Substitutions in a Minibinder for a Poaceae TIR Domain-Containing Protein

The target is a TIR domain-containing protein from Poaceae, the grasses.

Target sequence: MSGPQRRQQQRRRRYDVFINHRGVDTKRNVARLLYDRIEHLSGGRVRSFLDNMSMRPGDRLEERIDEAIRECGVAVAIFSKRYCDSEFCLHELAQLVEARKLIIPIFYDIKPSELILPEAVVDSKEHLPRDIERFRFALRQAKYTVGLTYDSATTGYVRA

Starting binder sequence: MISKEEKLVMKTMVRLLRALIPGSLKDRAGFAYIYSEIAEKYPDGEKAYKELMKFYDEEEAKR

The two are predicted to dock like this:
């Protein structure tokens, strides 16, 4: 019951970095740039997972995501304006926290104080009450983690 | 010239690489040693190493 799976486990360390992000906000900017720079600056030796880029027919997305979260050594959570509107993003964040992964938060045009679950998510009947507590806990952890901030409304490049 | 997003990404790279390095090698010398070994294995590696260490030093100065 373990033969072929054991051989695959030796070769399945595919992802060092998990990139958690809201694709509608960051897919064509900071998330893709981070993905590309990780590959380039490491000569392909540091590998990252960026799920919103590779939605394909036939992929069992939940299994790939679960595997990538389990295998990663570190995660980046890119918080953005519409991040908390996505229960998908929130479930991934909760999974990363529950797996005790180191999470580097990026606050992309959002302040930590703005990371609040919308009432539409809290009042949704499609989730167990436990899921809402998982989301709240995961978001709270992000507020206490030293992260990086980006503000597009001001000059991001420091002038002399 | 470095865009705001590129600067953010490079700072993120420093943190990611530090997180992947064993705890006893987290200081500047350990980080530089580990990354220099990665960088030596491809043609643009020396340039990438110098650029990344610049951002490492910027992050360290904030402490």
């Amino acid at each position: 019951m373990s033969g072929p799976q054991r051989r695959q486990q030796q070769r399945r360390r595919r992802y060092d970095v998990f990139i958690n992000h809201r694709g509608v906000d960051t897919k064509r900017n900071v998330a893709r740039l981070l993905y590309d720079r990780i590959e380039h600056l490491s000569g392909g030796r540091v590998r990252s997972f960026l799920d919103n880029m590779s939605m394909r027919p036939g992929d069992r997305l939940e299994e790939r995501i679960d595997e990538a979260i389990r295998e990663c050594g570190v995660a980046v959570a890119i918080f953005s304006k519409r991040y908390c509107d996505s229960e998908f993003c929130l479930h991934e964040l909760a999974q990363l926290v529950e797996a005790r992964k180191l999470i580097i938060p990026i606050f992309y045009d959002i302040k930590p104080s703005e990371l609040i679950l919308p009432e539409a998510v809290v009042d949704s009947k499609e989730h167990l009450p436990r899921d809402i507590e998982r989301f709240r806990f995961a978001l709270r952890q992000a507020k206490y983690t030293v992260g990086l901030t980006y503000d597009s409304a001001t000059t991001g490049y420091v002038r002399a | 010239m470095i865009s705001k997003e590129e600067k953010l990404v490079m700072k993120t790279m420093v943190r990611l690489l530090r997180a992947l390095i064993p705890g006893s090698l987290k200081d500047r010398a350990g980080f530089a040693y580990i990354y220099s070994e990665i960088a030596e294995k491809y043609p643009d590696g020396e340039k990438a190493y110098k650029e990344l260490m610049k951002f490492y030093d910027e992050e360290e100065a904030k402490r």

All structures and changes in binding described here come from prediction, not from measurement.

Trial 1 makes the substitution E6Y in the starting binder, which serves as the first incumbent. With E6Y in place, the target is predicted to be engaged less well. E6, on the binder's first helix, forms a salt bridge with target R37. Tyrosine lies against target L33 and R37 but has no negative charge to offer, and binder K4 also loses a hydrogen bond to the backbone of target T154. The new packing apparently does not repay these losses.

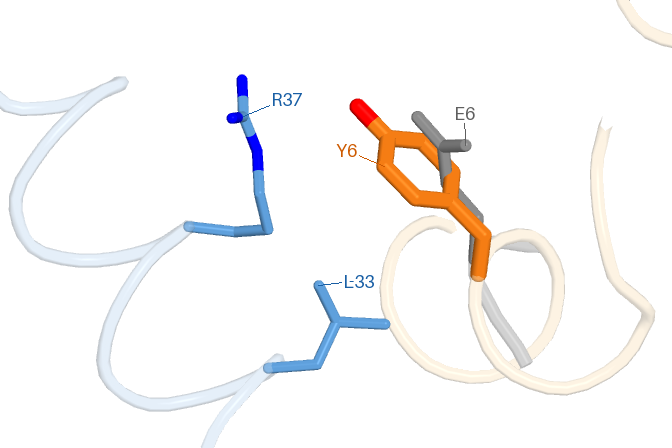
E6Y beside target L33 and R37, with the old side chain in gray, the new one in orange and target residues in blue. Dashes in these pictures mark polar contacts in a single prediction; the description keeps to bonds found in a majority of the models.

Trial 2 tests T12K. This variant is predicted to bind far less strongly than the incumbent. T12, in the middle of the first helix, rests on target L34 and I106, whereas the lysine variant cannot be placed reliably. A long, charged side chain probably fits poorly where a small one meets hydrophobic residues.

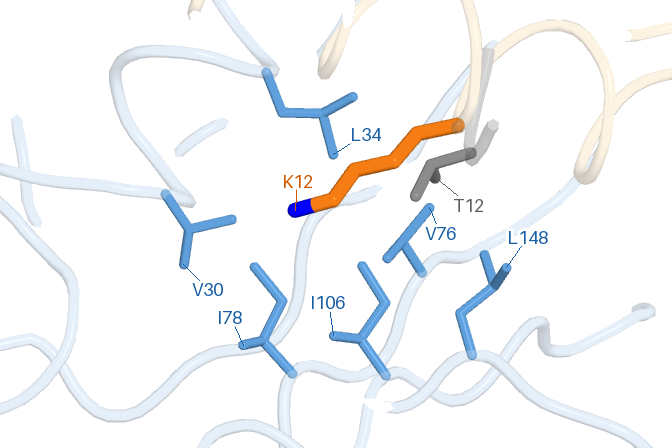
T12K overlaid on the incumbent's pose, near target V30, L34 and I106.

Trial 3 introduces V9Q. With the incumbent as the baseline, the substitution sharply lowers predicted affinity. V9, one turn earlier on the helix, sits against target L33, L34 and R37. The variant docks differently, with Q9 beside target G73. Glutamine is longer and more polar than valine, and either property could unsettle the original fit.

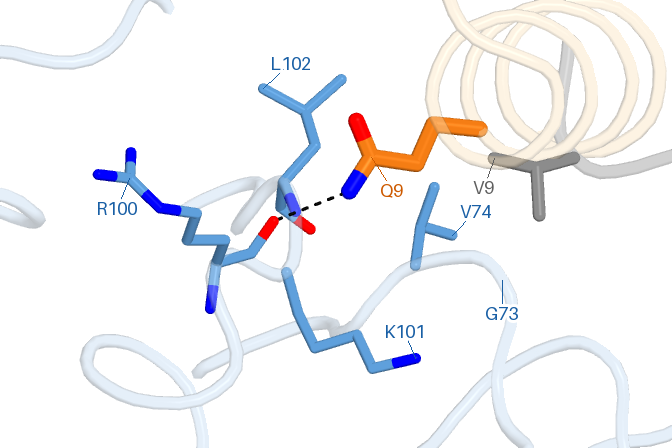
V9Q near target G73, V74 and L102, with the incumbent overlaid on the variant's pose.

Trial 4 combines E5R/R15E/L16E, all on the first helix. In comparison to the incumbent, this binder shows a large loss of predicted affinity. In the incumbent, E5 touches target Y150, while R15 lies on target I104 and L148 and hydrogen-bonds to the backbone of V146. L16 fills a hydrophobic patch formed by target V17, I38, V74, V76 and I104. No dependable pose emerges for the variant. Burying a carboxylate at position 16 is a plausible cause, but the two charge reversals may also contribute.

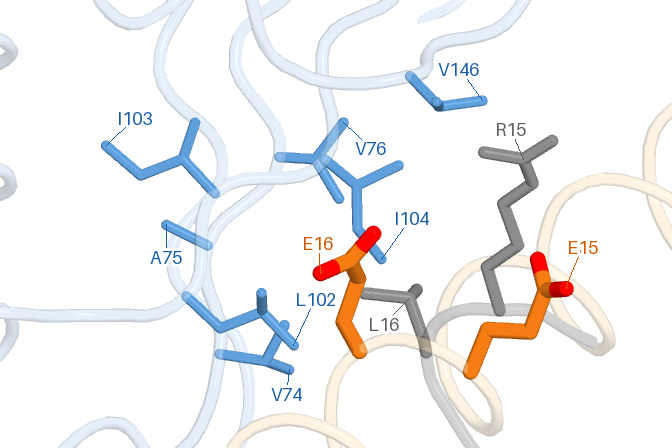
R15E and L16E overlaid on the incumbent's pose, near target V74, V76, I104 and V146.

Trial 5 makes L20R, which seems not to matter for predicted binding. L20, at the end of the first helix, contacts target D16, G73 and V74. Arginine finds no lasting partner, and binder R15 loses its hydrogen bond. However, binder I21 now reaches target V46 and V74, and binder E6 reaches target L33, which may compensate. The incumbent is retained.

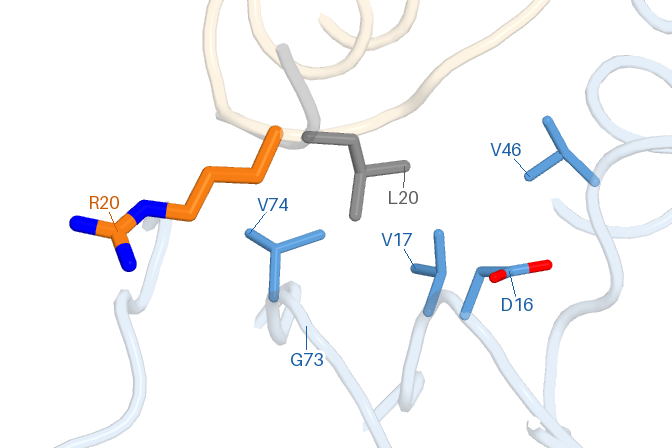
L20R near target D16, G73 and V74.

Trial 6 combines K4E/L16D/L17H. With these in place, modelled engagement of the target is far worse. K4, near the start of the first helix, contacts target Y150, T155 and G156 and hydrogen-bonds to the backbone of S152 and T154. Binder L17 only grazes target V46. The variant has no well-defined pose. As in trial 4, an acid is directed at the hydrophobic patch under position 16, although its effect cannot be separated from the others.

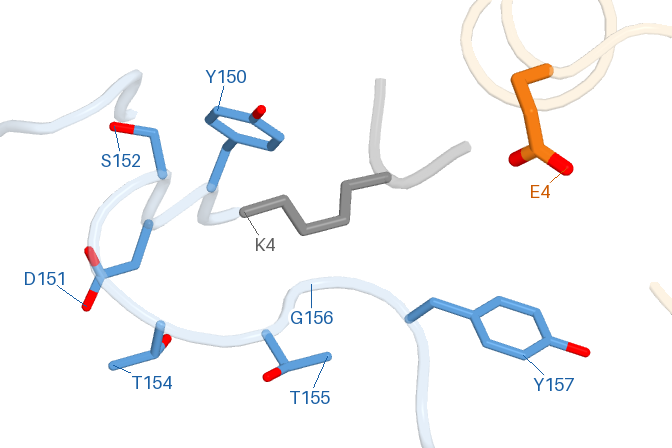
K4E overlaid on the incumbent's pose, near target Y150, S152, T154 and G156.

Trial 7 tests V9L. The variant is expected to bind much less strongly than the incumbent. Valine's contacts with target L33, L34 and R37 give way to an uncertain placement of the whole binder. Leucine is also hydrophobic, so polarity alone cannot explain both results at position 9. Leucine and glutamine each reach farther than valine, suggesting that this site favors a compact side chain.

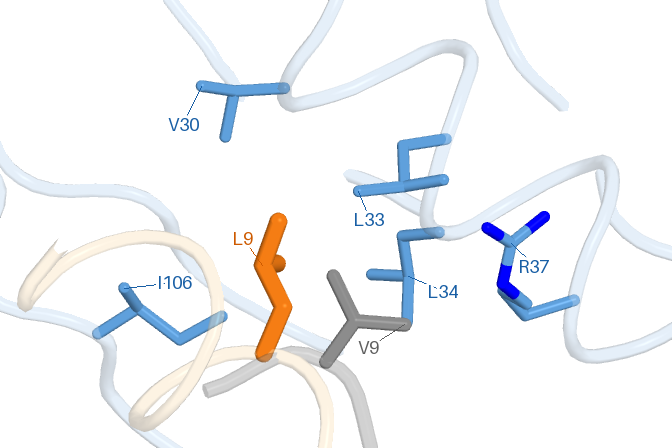
V9L near target L33, L34 and R37.

Trial 8 introduces A19K/L20H/Y42F. Against the incumbent baseline, the combination greatly lowers predicted affinity. Binder A19 and L20 both touch target V74, and Y42, in the loop after the second helix, hydrogen-bonds to the backbone of target L41. The variant cannot be docked with confidence. Lysine may crowd the space that alanine occupies, and phenylalanine lacks tyrosine's hydroxyl, but no single substitution can be blamed.

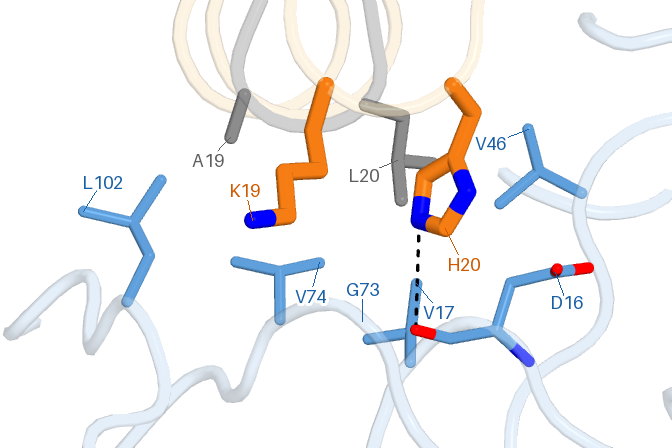
A19K and L20H near target D16, G73 and V74.

Trial 9 makes A48E in the third helix. Compared with the incumbent, this binder shows a large loss of computed affinity. A48 merely brushes target L41, yet the glutamate variant has no reliable pose. So slight a contact does not explain the result, though a larger, charged residue might disturb the packing of the binder's own helices.

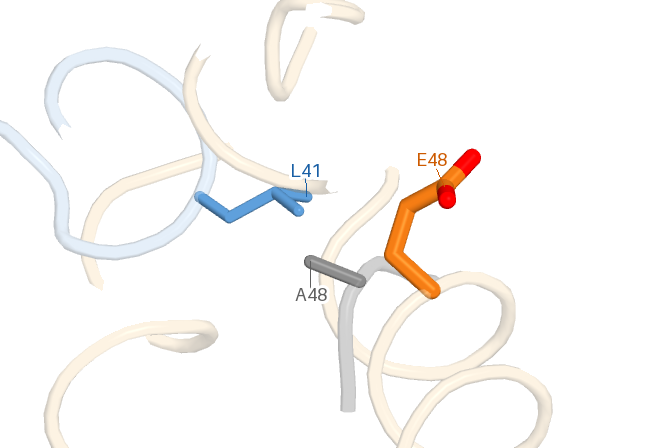
A48E overlaid on the incumbent's pose, near target L41.

Trial 10 tests L16I, which is predicted to help binding. Isoleucine keeps leucine's contacts with target V17, I38, V74 and V76 and gives up the one with I104. Elsewhere, binder E5 gains a contact with target L33, and binder K54 hydrogen-bonds to the backbone of target A160. Unlike the acids tried here, isoleucine preserves hydrophobic character, and branching closer to the backbone may let the helix settle more favorably. The L16I variant becomes the incumbent.

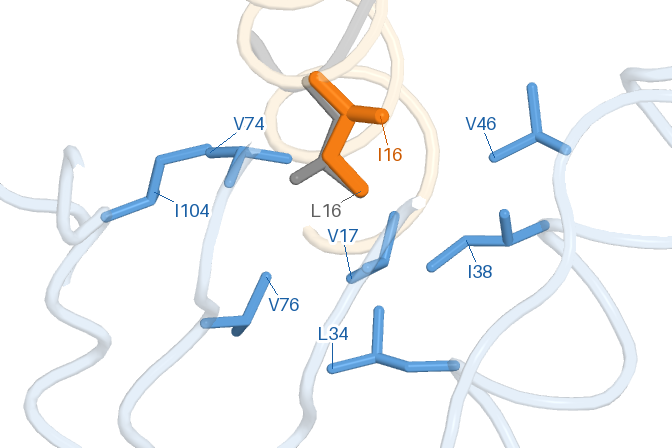
L16I among target V17, I38, V74, V76 and I104.

Trial 11 adds E6D/G23R/E37R. With these in place, the target is predicted to be engaged better than by the incumbent. Aspartate keeps the salt bridge to target R37 on a shorter side chain. Neither binder position 23, in a loop, nor position 37, in the second helix, holds a persistent target contact before or after. On the second helix, binder I38 now meets target L41, and binder K41 meets target H40 and L41. Binder I2 and M10 lose contacts. The gain may reflect better seating of the second helix, but it belongs to the three substitutions as a group. All are carried forward with L16I as the new incumbent.

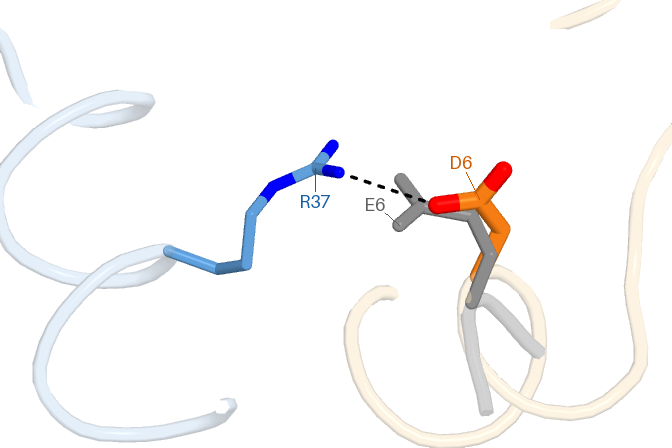
E6D beside target R37.

Trial 12 combines K7Q/Y35L/I38L. This variant is predicted to bind far less strongly than the incumbent. Of these binder residues, only I38 has a steady target contact, with L41, and leucine loses it. The pose shifts, breaking hydrogen bonds from binder K4 to the backbone of target D151 and from binder E5 to target Y150. The trial cannot show which substitution drives the movement.

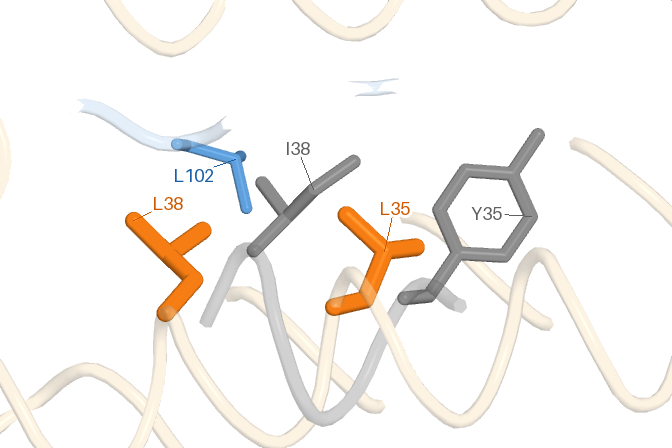
Y35L and I38L with target L102, the incumbent overlaid on the variant's pose.

Trial 13 introduces P22I/I38L/D44E. With the incumbent as the baseline, the set markedly lowers predicted affinity. Binder loop positions 22 and 44 have no firm target contact before or after, and L38 only skims target L41. The binder's N-terminus gains contacts with target Y157 and V158, but binder M13, K41 and Y42 lose interactions with target S42, H40 and R37, respectively. Contacts at the terminus seem a poor exchange for those along this stretch of target helix.

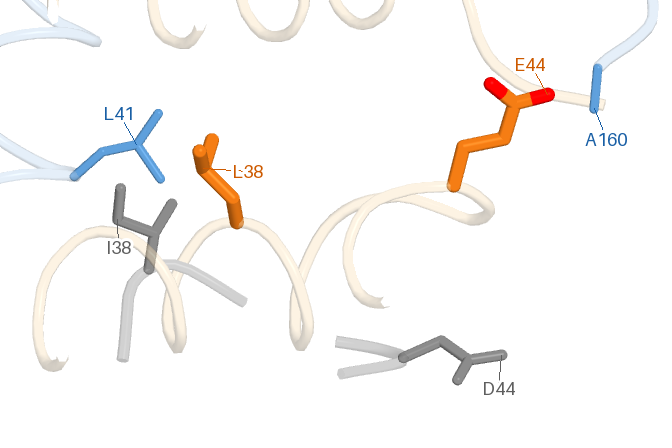
I38L and D44E with target L41 and A160.

Trial 14 isolates K7Q. In comparison to the incumbent, the variant shows a large loss of predicted affinity. Neither lysine nor glutamine at this first-helix position contacts the target consistently. Even so, binder K41 leaves target H40 and L41, and binder Y42 loses its hydrogen bond to target R37. Local contacts do not explain this distant effect, but K7Q alone could account for the outcome of trial 12.

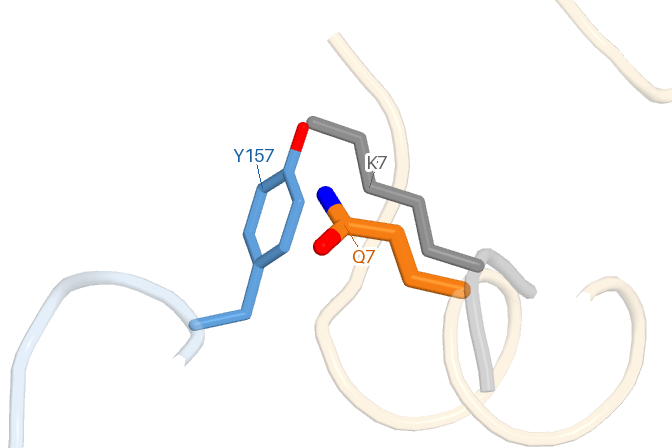
K7Q with target Y157.

Trial 15 makes L8A, which is predicted to hurt binding severely. L8, on the first helix, nestles among target I106, L148 and Y150, whereas the alanine variant has no convincing pose. A methyl group probably leaves too much of this hydrophobic site unfilled.

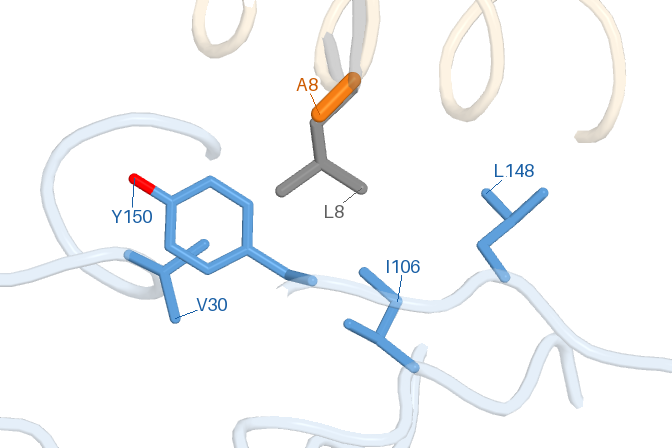
L8A overlaid on the incumbent's pose, near target I106, L148 and Y150.

Trial 16 isolates I38L. With it in place, modelled engagement is far worse than the incumbent's. Leucine still touches target L41, but binder E5, M13 and L20 lose contacts with target Y150, S42 and D16, respectively. These losses span the first helix, suggesting that side-chain shape at binder position 38 helps set how that helix lies. I38L may therefore contribute to trials 12 and 13.

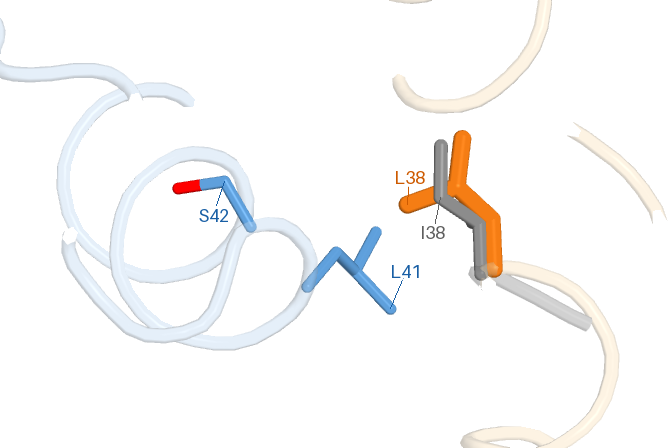
I38L near target L41 and S42.

Trial 17 combines K7Q/D44E/E60Q. The variant is expected to bind much less strongly than the incumbent. None of these positions, in the first helix, a loop and the third helix, has a stable target contact in either design. The pose nevertheless moves, and binder M13, I38 and K41 part from target S42, L41 and H40, respectively. Since K7Q is costly by itself, little can be inferred about the other two.

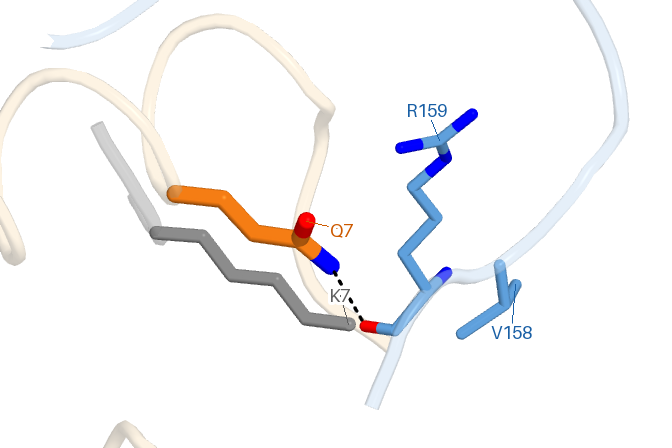
K7Q with target V158 and R159.

Trial 18 introduces M1F/S3D/V9L. Against the incumbent baseline, these substantially lower predicted affinity. Previously unengaged, binder position 1 now contacts target V158 and R159, and position 3 contacts target Y157. L9 keeps target R37 but exchanges L33 for L34 and L41, while binder M13 loses target S42. The result agrees with trial 7 in disfavoring leucine at position 9, although the terminal substitutions may share responsibility.

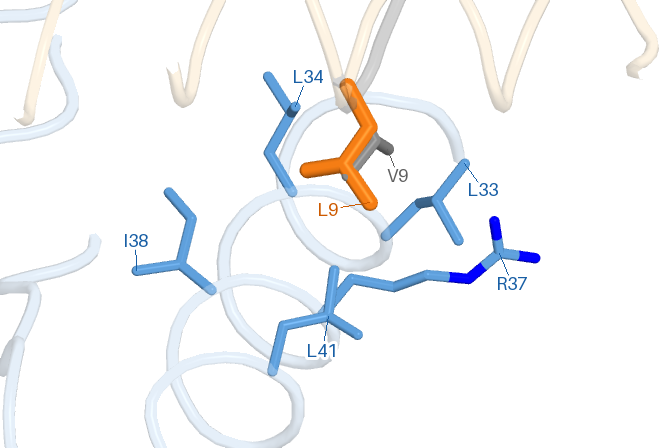
V9L among target L33, L34, R37 and L41.

The best design overall is the incumbent from trial 11, carrying E6D/L16I/G23R/E37R. It is predicted to bind far better than the starting binder, and its interface is modelled with confidence.

Final binder sequence: MISKEDKLVMKTMVRILRALIPRSLKDRAGFAYIYSRIAEKYPDGEKAYKELMKFYDEEEAKR

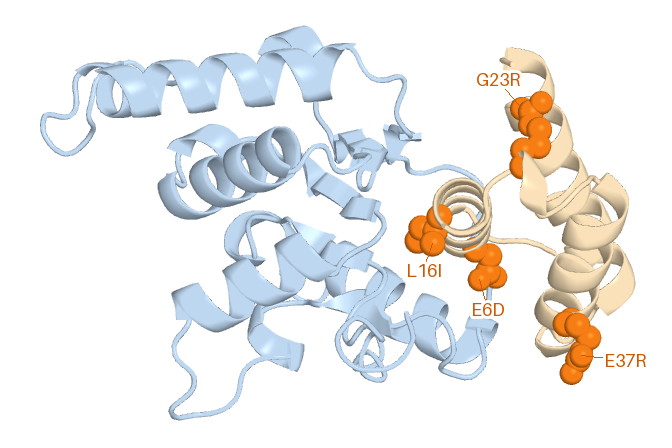
The final complex, with the target in pale blue, the binder in pale orange and side chains that differ from the start as orange spheres.

For this target, the predictions favor a binder whose first helix presents closely fitted, uncharged side chains to a largely hydrophobic surface. They favor leucine at position 8 against target I106, L148 and Y150, compact valine at 9 against target L33 and R37, and small threonine at 12 against target L34. At position 16, isoleucine is preferred to leucine against target V17, I38, V74 and V76. Polar interactions flank this core: an acid at binder position 6 pairs with target R37, and binder K4, E5, R15 and Y42 supply hydrogen bonds. Binder I38, beside target L41, is best kept, while position 20 tolerates arginine.

The predictions disfavor longer side chains at binder position 9, lysine at 12, alanine at 8 and, on the evidence of combined substitutions only, acids at 16. They also warn against K7Q, I38L and A48E, which show that a conservative substitution, or one at a position with little target contact, can still carry a large predicted cost.